# Reshaping a nanobody against a bacterial prolyl isomerase

The starting design was a nanobody that lay with its CDR3 across a hydrophobic patch on the target, a peptidyl-prolyl cis-trans isomerase from a Chloroflexota bacterium.

Target sequence: MLFVSIVCLSVACTPTAGSPSHPARGAATPGIAIASPKVNASWASFATGADKPHRTTADGLQISDVETGSGTVARTGDLLTVRYIMWLSDARQADSSDASGSPFKFTLGTGMVIQGWEEGVPGMAVGGTRRLVIPPNLAYGDRGVANASGVYVVPPNTTLVFIVQLVSDAGAA

Starting nanobody: QVQLQESGGGLVQPGGSLRLSCAASGSISSIAYMGWYRQPPGKQREWVATIALNGKLYYADSVKGRFAISRDNAKNTVYLQMNDLKPEDTAVYYCNAEKMVRSSWGQGTQVTVSS

Predicted structure:
């Protein structure tokens, strides 16, 4: 069995036209084989920040500030460095910056990351940590993410849980 | 980081065909999806087609049966074969690569369909 280091970026611009009633909780489909990551990150868990207050955006993103940072506040156009862990809604870990072996850098607000991050990261201060509960329409939609063997890393219609820690903000280029 | 370079755009008459190419370079290992979006004049960018790492293909309803996406893994190139082109297909076409949470974009290639 090939263990695949899966790094997948998705802008789920696919229409979720006529979003039907979804199963409660948006859980990963039972019985589907899920690719196992080679490295599990352990600096946070699926439950990290679940006890914190949250706000929910109009399109269904849940945002909780697990730790408020004290540094620069992330704004559109800033070059950010983050750490993150991604779990499926059934608490299986599916990805992390640790699995990639390097800091994750991106420019906020430019379409370089999934929509749930474009909406959920603005306003984080450096040193802060957010829990993001991202519905499928702001992540990988009804396509999911499959590896080359056809085994899912993220099943179709799966809500994701992220812990995102803002490590640095280099400002606008 | 992934760099994407589109080519193959141009002027074509209604009913005609074009093939767009998108060459990927840089940190291209483990790209999960490659695809095409388009921005018609005065409109927002809209999704067109996607090819997954496992070869599964996805199309917007407006292009099903007319457009075909394919990939040449040896060249790290994705193609969009566009047949039976209509004036409403006029747009700047952008290549996109998705590598887990990261999304990369090319600079775009113009397709104009006019008589």
């Amino acid at each position: 069995m090939l263990f695949v280091s899966i790094v997948c970026l998705s802008v789920a611009c696919t229409p979720t036209a006529g979003s039907p009633s979804h199963p409660a909780r948006g859980a990963a489909t039972p019985g589907i084989a899920i690719a196992s990551p080679k490295v599990n990150a352990s600096w946070a868990s699926f439950a990290t920040g679940a006890d914190k207050p949250h706000r929910t955006t109009a399109d269904g993103l849940q945002i909780s500030d697990v730790e408020t940072g004290s540094g620069t506040v992330a704004r559109t156009g800033d070059l950010l460095t983050v750490r993150y862990i991604m779990w499926l809604s059934d608490a299986r870990q599916a990805d992390s910056s640790d699995a990639s072996g390097s800091p994750f850098k991106f420019t906020l607000g430019t379409g370089m990351v999934i929509q749930g991050w474009e909406e959920g990261v603005p306003g984080m201060a450096v040193g802060g940590t957010r829990r993001l509960v991202i519905p499928p329409n702001l992540a990988y939609g009804d396509r999911g993410v499959a590896n080359a063997s056809g085994v899912y890393v993220v099943p179709p219609n799966t809500t994701l849980v992220f812990i995102v820690q803002l490590v640095s903000d280099a400002g606008a280029a | 980081q992934v760099q994407l370079q589109e080519s193959g755009g141009g002027l074509v008459q209604p009913g005609g065909s074009l093939r767009l190419s998108c060459a990927a370079s840089g940190s291209i290992s483990s790209i999960a999806y490659m695809g095409w979006y388009r921005q018609p004049p005065g409109k927002q960018r809209e999704w067109v087609a996607t090819i997954a790492l496992n070869g599964k293909l996805y199309y917007a309803d407006s292009v099903k049966g007319r457009f075909a996406i394919s990939r040449d893994n040896a060249k790290n190139t994705v193609y969009l074969q566009m047949n039976d082109l209509k004036p409403e297909d006029t747009a700047v076409y952008y290549c996109n690569a998705e590598k887990m949470v990261r999304s990369s974009w090319g600079q775009g290639t113009q397709v104009t369909v006019s008589s």

All structures and effects on binding here were predicted by computation, and none was measured. Residues are numbered sequentially along each chain, not by an antibody scheme.

In CDR3, Val101 sat among the target's Tyr84, Phe104, Trp117 and Phe162, flanked by the binder's Met100 and Arg102. The backbones of Val101 and Ser103 hydrogen-bonded to those of target Ile114 and Met112. The binder's Tyr33, Thr50, Tyr58 and Glu98 gathered around target Arg143, with Glu98 forming a salt bridge, while Leu53 in CDR2 rested on target Asn147 and Ala148.

## Ser103 to Gln

Changing Ser103 to Gln in CDR3 gave a design that ranked better. Glutamine kept serine's backbone bond and packing with target Met112 and also reached Val113. The longer side chain probably covered this loop more fully, although the pose shifted too, bringing binder Glu98 against target Tyr140. This became the working design.

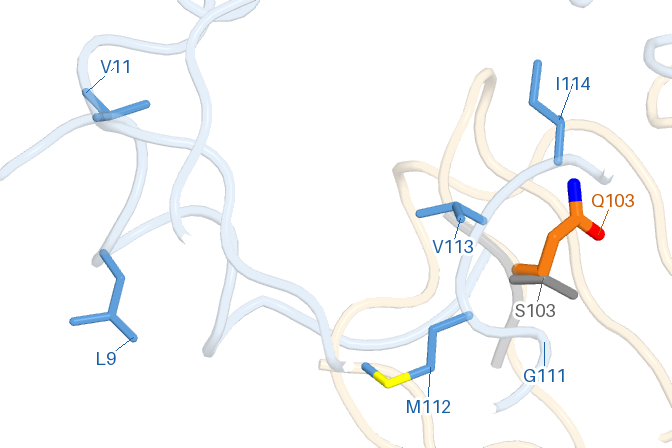
Ser103 to Gln, with the old side chain in gray, the new one in orange and target residues, including Met112 and Val113, in blue. Dashes in these pictures mark polar contacts in a single prediction; a bond that most other predictions lack is treated as absent in the text.

## Tyr33 to Gln

With Tyr33 changed to Gln in CDR1, the design ranked far better. The ring had lain against target Arg143 and Val145 and bonded to the backbones of Gly144 and Ala146, whereas glutamine kept only the Gly144 bond. The nanobody shifted, so that framework Tyr37 hydrogen-bonded to target Arg143 and framework Trp47 met target Asp142 and Arg143. Removing the bulky ring may have let the framework settle onto this loop. The change was carried forward.

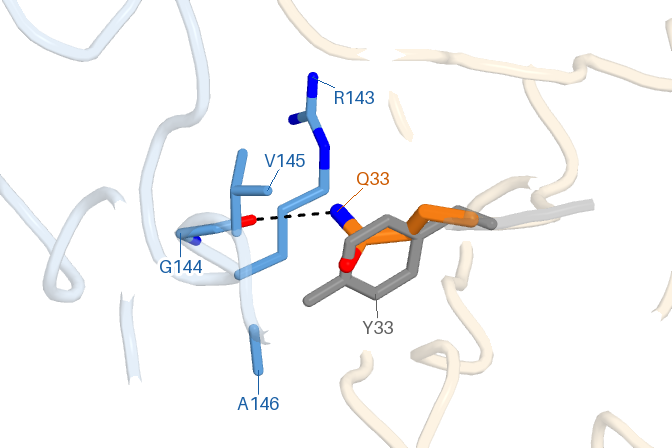
Tyr33 to Gln beside target Arg143, Gly144, Val145 and Ala146.

## Val101 to Ile

Val101 to Ile, in CDR3, ranked about the same. Isoleucine touched the same aromatic cluster and kept the backbone bonds to target Ile114 and Tyr140. The pocket apparently accepted an extra carbon without rewarding it, so valine stayed.

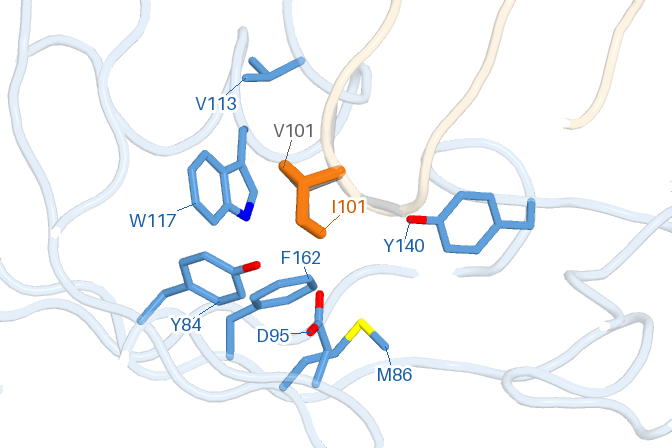
Val101 to Ile among target Tyr84, Trp117, Tyr140 and Phe162.

## Asn54 to Ser

Replacing Asn54 with Ser in CDR2 left the ranking essentially unchanged. Asparagine had rested on target Ala148 and Gly150, which the shorter serine only grazed, suggesting that this packing contributed little. The working design kept asparagine.

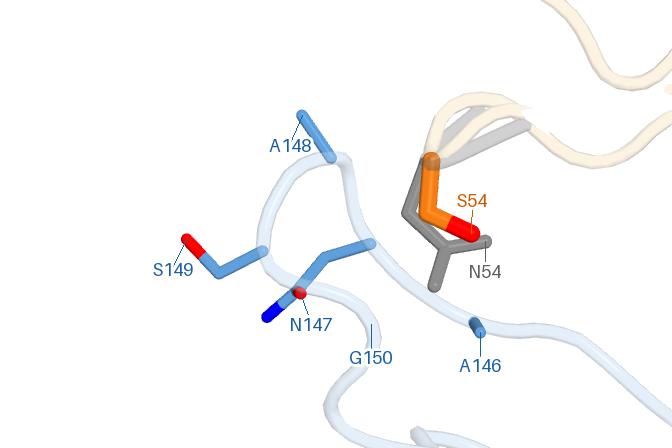
Asn54 to Ser near target Asn147, Ala148 and Gly150.

## Arg102 to Pro

The design with Arg102 changed to Pro ranked far worse and was set aside. Proline still lay against target Phe104, but arginine's hydrogen bond to the backbone of target Lys105 was gone. That loss is a plausible cause, and the proline ring may also have constrained CDR3.

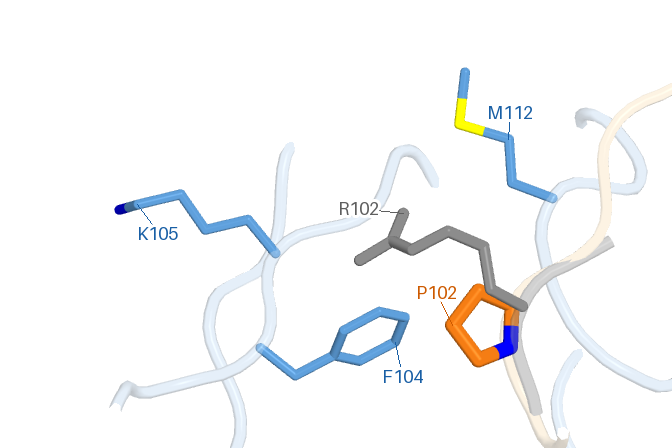
Arg102 to Pro with target Phe104, Lys105 and Met112.

## Gln103 to Tyr

Putting Tyr in place of Gln103 ranked far worse. Tyrosine preserved the contacts with target Met112, Val113 and Ile114 and even added a bond to the backbone of Ala139. Elsewhere, however, binder Val101 lost its packing on target Val113, as did binder Trp105 on target Gly111. The ring may have fitted only at its neighbours' expense.

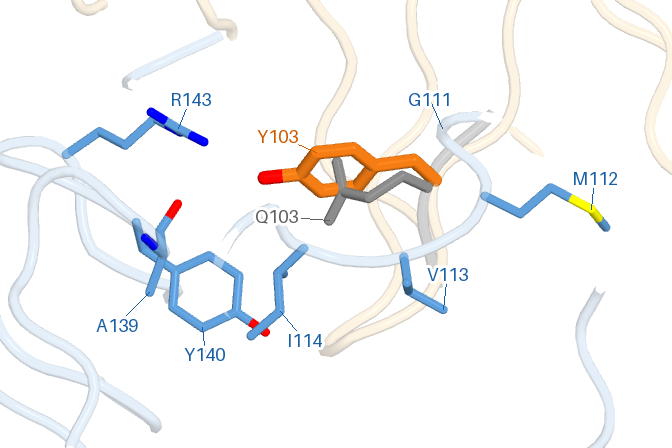
Gln103 to Tyr with target Gly111 through Ile114, Ala139 and Tyr140.

## Thr50 to Tyr

When Thr50 in CDR2 became Tyr, the design ranked worse. Both side chains lay against target Arg143, but with tyrosine present, framework Trp47 came away from target Asp142 and Arg143. Binder Gln33 picked up contacts with target Val145 and Ala146, evidently too little to compensate. The ring probably crowded the space around the arginine.

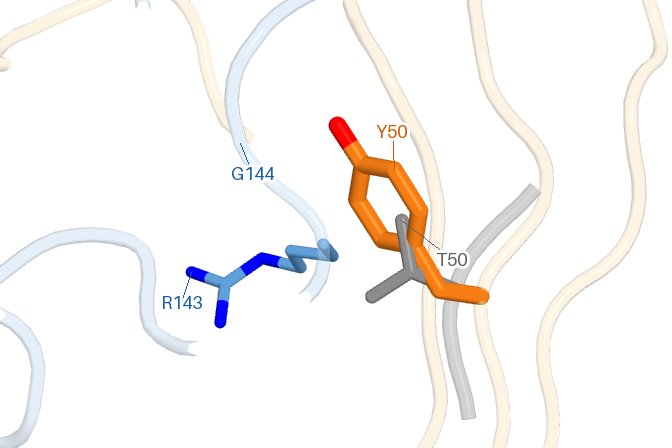
Thr50 to Tyr beside target Arg143 and Gly144.

## Met100 to Leu

Met100 to Leu, in CDR3, ranked level with the working design and was not adopted. Leucine no longer reached target Met86, but it retained the packing on Asp95, Val145 and Val153 and the backbone bond to Tyr140. A hydrophobic side chain of similar size seemed sufficient.

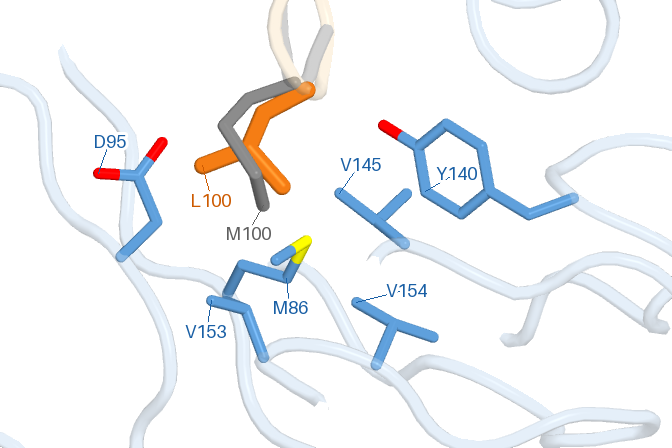
Met100 to Leu among target Met86, Asp95, Val145 and Val153.

## Leu53 to Ile and Met100 to Asp

Together, Leu53 to Ile and Met100 to Asp ranked far worse. Isoleucine held on to target Ala148 but lost Asn147. Aspartate gave up methionine's packing and placed a negative charge near target Asp95, while neighbouring binder Val101 lost its bond to target Tyr140. Charge repulsion in a largely hydrophobic site is the likelier explanation, though neither change was tested alone.

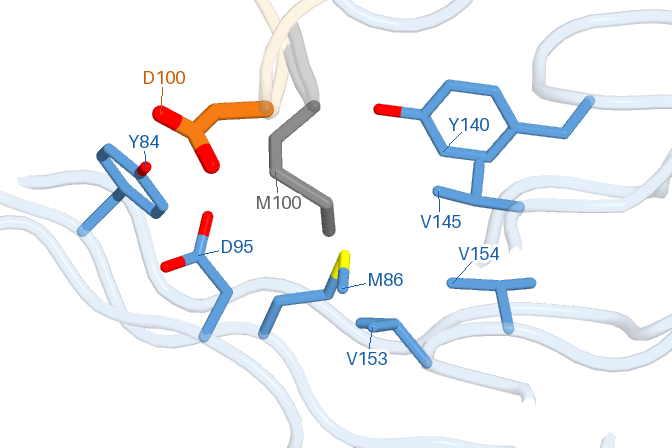
Met100 to Asp with target Met86, Asp95, Tyr140 and Val153.

## Gln103 to Ile

Exchanging Gln103 for Ile produced a design that ranked worse. Its contacts with target Met112, Val113 and Ile114 persisted, so the local picture did not explain the drop. Farther away, binder Trp47 left target Asp142 and Arg143, and binder Leu53 left target Ala148, perhaps because the branched side chain altered how the nanobody sat.

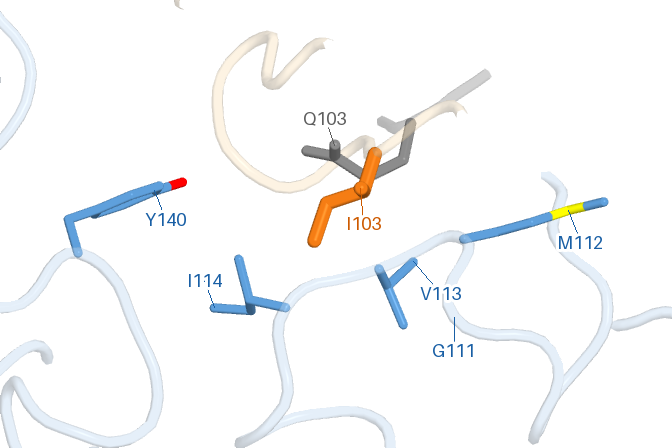
Gln103 to Ile against target Met112, Val113 and Ile114.

## Thr50 to Ala and Met100 to Leu

A design combining Thr50 to Ala with Met100 to Leu ranked worse. Alanine scarcely reached target Arg143, where threonine had packed, and leucine again lost target Met86. Since the leucine alone had been neutral, the cost probably came from trimming binder position 50.

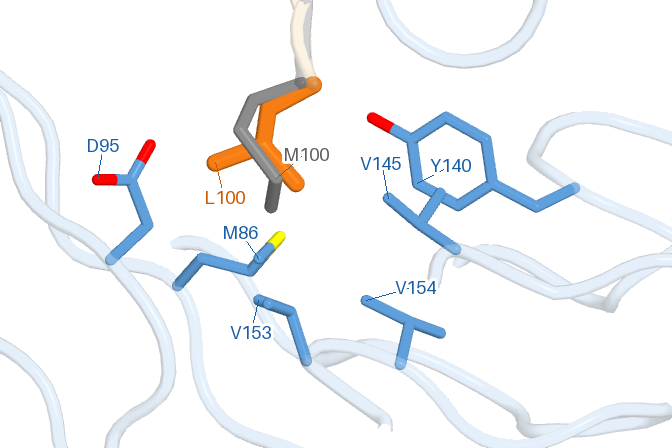
Met100 to Leu with target Met86, Asp95, Tyr140 and Val145.

## Arg102 to Gly

With Gly replacing Arg102, the design ranked far worse. Glycine made only glancing contact with target Phe104 and Met112, and no bond to Lys105. Flexible glycine and rigid proline had both lost that bond and both fared badly, which pointed to the arginine side chain itself.

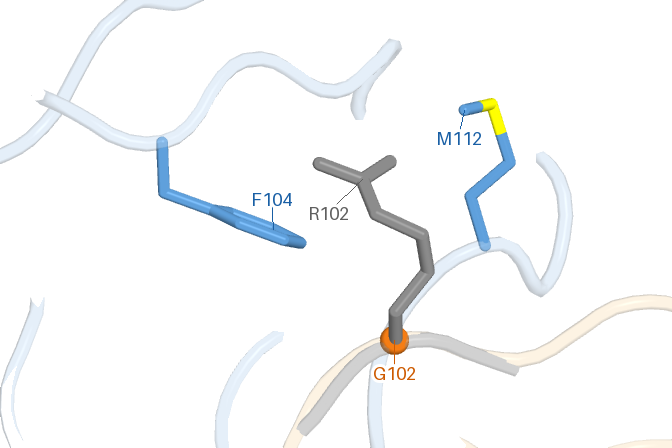
Arg102 to Gly near target Phe104 and Met112, with the old binder laid onto the new pose.

## Val101 to Tyr

Val101 to Tyr ranked far worse. Valine had nestled in the target's aromatic pocket, but the tyrosine design could not be placed reliably, so its contacts could not be interpreted. A pocket that accepted valine and isoleucine may simply have been too small for the ring.

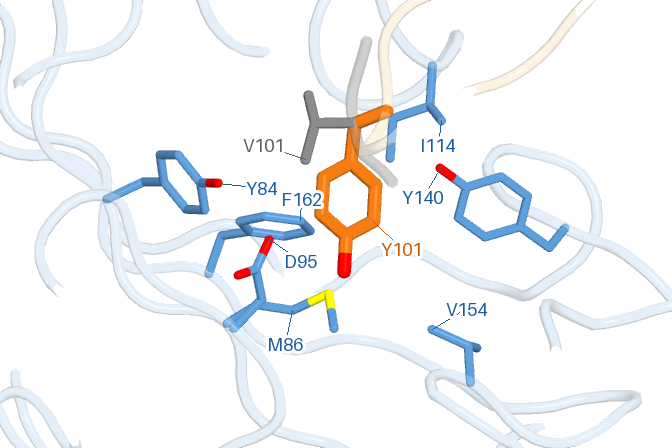
Val101 to Tyr with target Tyr84, Ile114, Tyr140 and Phe162.

## Thr50 to Ser and Gln103 to Thr

Pairing Thr50 to Ser with Gln103 to Thr ranked far worse. Serine hardly met target Arg143. Thr103 gained bonds to the backbones of target Gly111 and Val113 but stopped packing on Met112. The bonds from binder Gln33 to target Gly144 and from binder Tyr58 to target Tyr152 also disappeared. Shortening either side chain could have contributed, and their effects could not be separated.

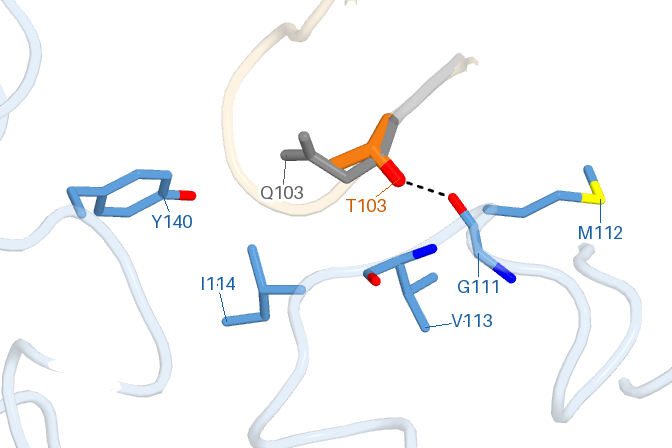
Gln103 to Thr alongside target Gly111, Met112, Val113 and Ile114.

## Leu53 to Ser

Changing Leu53 to Ser in CDR2 ranked worse. Leucine's packing on target Asn147 and Ala148 gave way to hydrogen bonds with the backbone from Ala146 to Ala148. Such bonds must compete with water, and here they may have been worth less than the nonpolar contact they replaced.

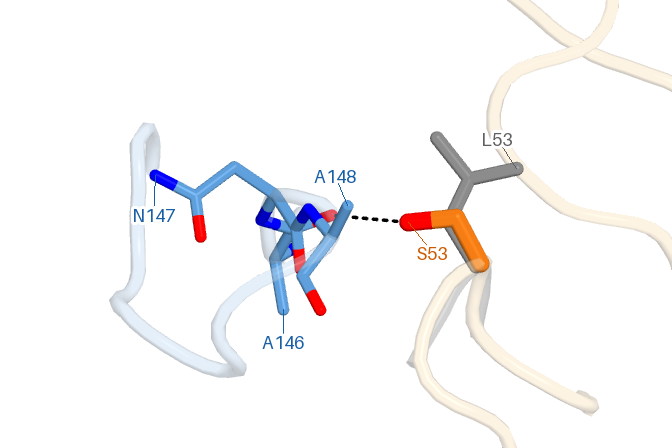
Leu53 to Ser beside target Ala146, Asn147 and Ala148.

## Leu53 to Met

The ranking held steady when Leu53 became Met. Methionine covered target Asn147 and Ala148 as leucine had, consistent with a site that preferred a hydrophobic side chain without demanding one shape. Leucine remained in the working design.

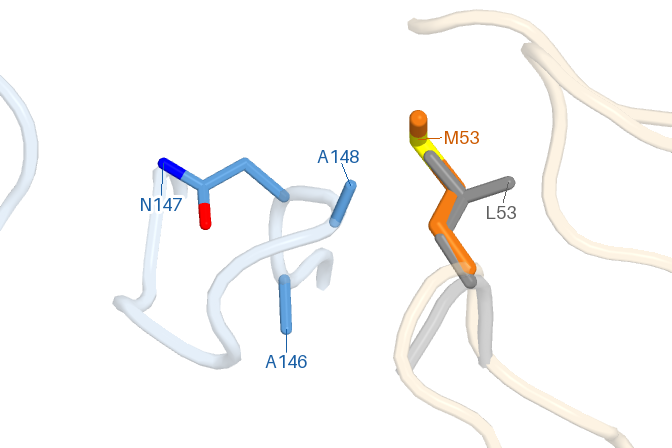
Leu53 to Met beside target Ala146, Asn147 and Ala148.

## Asn54 to Gly and Tyr58 to Glu

Made together in CDR2, Asn54 to Gly and Tyr58 to Glu ranked better, and both were kept. Glycine gave up asparagine's packing and merely brushed target Asn147 and Ala148. Glutamate, like tyrosine, lay against target Arg143 and hydrogen-bonded to Tyr152, while binder Lys56 took over the packing on that ring. Binder Gln33 gained a bond to the backbone of target Ala146, although binder Leu53 and Met100 lost target Asn147 and Met86, respectively.

A negative charge near the target's arginine may have helped, though no new salt bridge appeared, or glycine may have eased the CDR2 turn. Neither change could be credited alone.

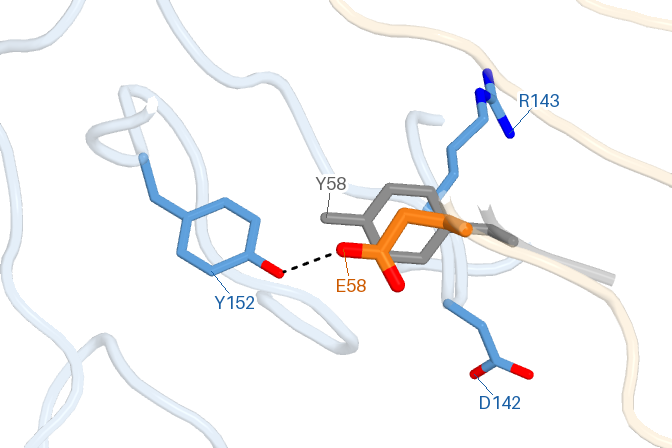
Tyr58 to Glu with target Asp142, Arg143 and Tyr152.

## The resulting nanobody

The best design carried Ser103 to Gln, Tyr33 to Gln, Asn54 to Gly and Tyr58 to Glu. It ranked far better than the start, and its interface was predicted with confidence.

Final nanobody: QVQLQESGGGLVQPGGSLRLSCAASGSISSIAQMGWYRQPPGKQREWVATIALGGKLEYADSVKGRFAISRDNAKNTVYLQMNDLKPEDTAVYYCNAEKMVRQSWGQGTQVTVSS

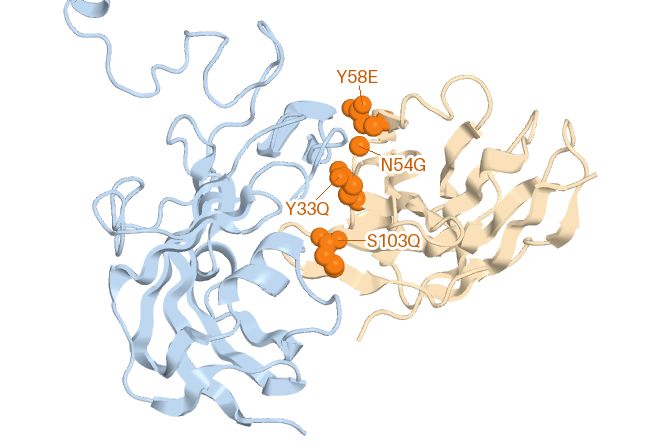
The whole final complex, with the target in pale blue, the binder in pale orange and the side chains that differ from the start as orange spheres.

## What this target wants from a binder

The predictions favored a CDR3 that paired its backbone with target Met112 and Ile114 and put a compact aliphatic residue, Val or Ile, at binder position 101 in the aromatic pocket. Around it they preferred Met or Leu at 100, Arg at 102 to reach the backbone of target Lys105, and the long, unbranched Gln at 103.

Around target Arg143, they favored Gln over Tyr at binder position 33 and a modest Thr at 50, in a pose where binder Tyr37, Trp47 and Glu98 all met the arginine. In the rest of CDR2, Leu or Met suited position 53, and Gly54 and Glu58 were favored as a pair.

On the binder, the predictions argued against tyrosine at 50, 101 or 103, isoleucine at 103, proline or glycine at 102, and serine at 53. Less directly, from paired changes, they also disfavored shrinking Thr50 and placing an acid at 100 beside target Asp95. Extra hydrogen bonds were a poor guide, since several designs that gained them while losing packing ranked worse.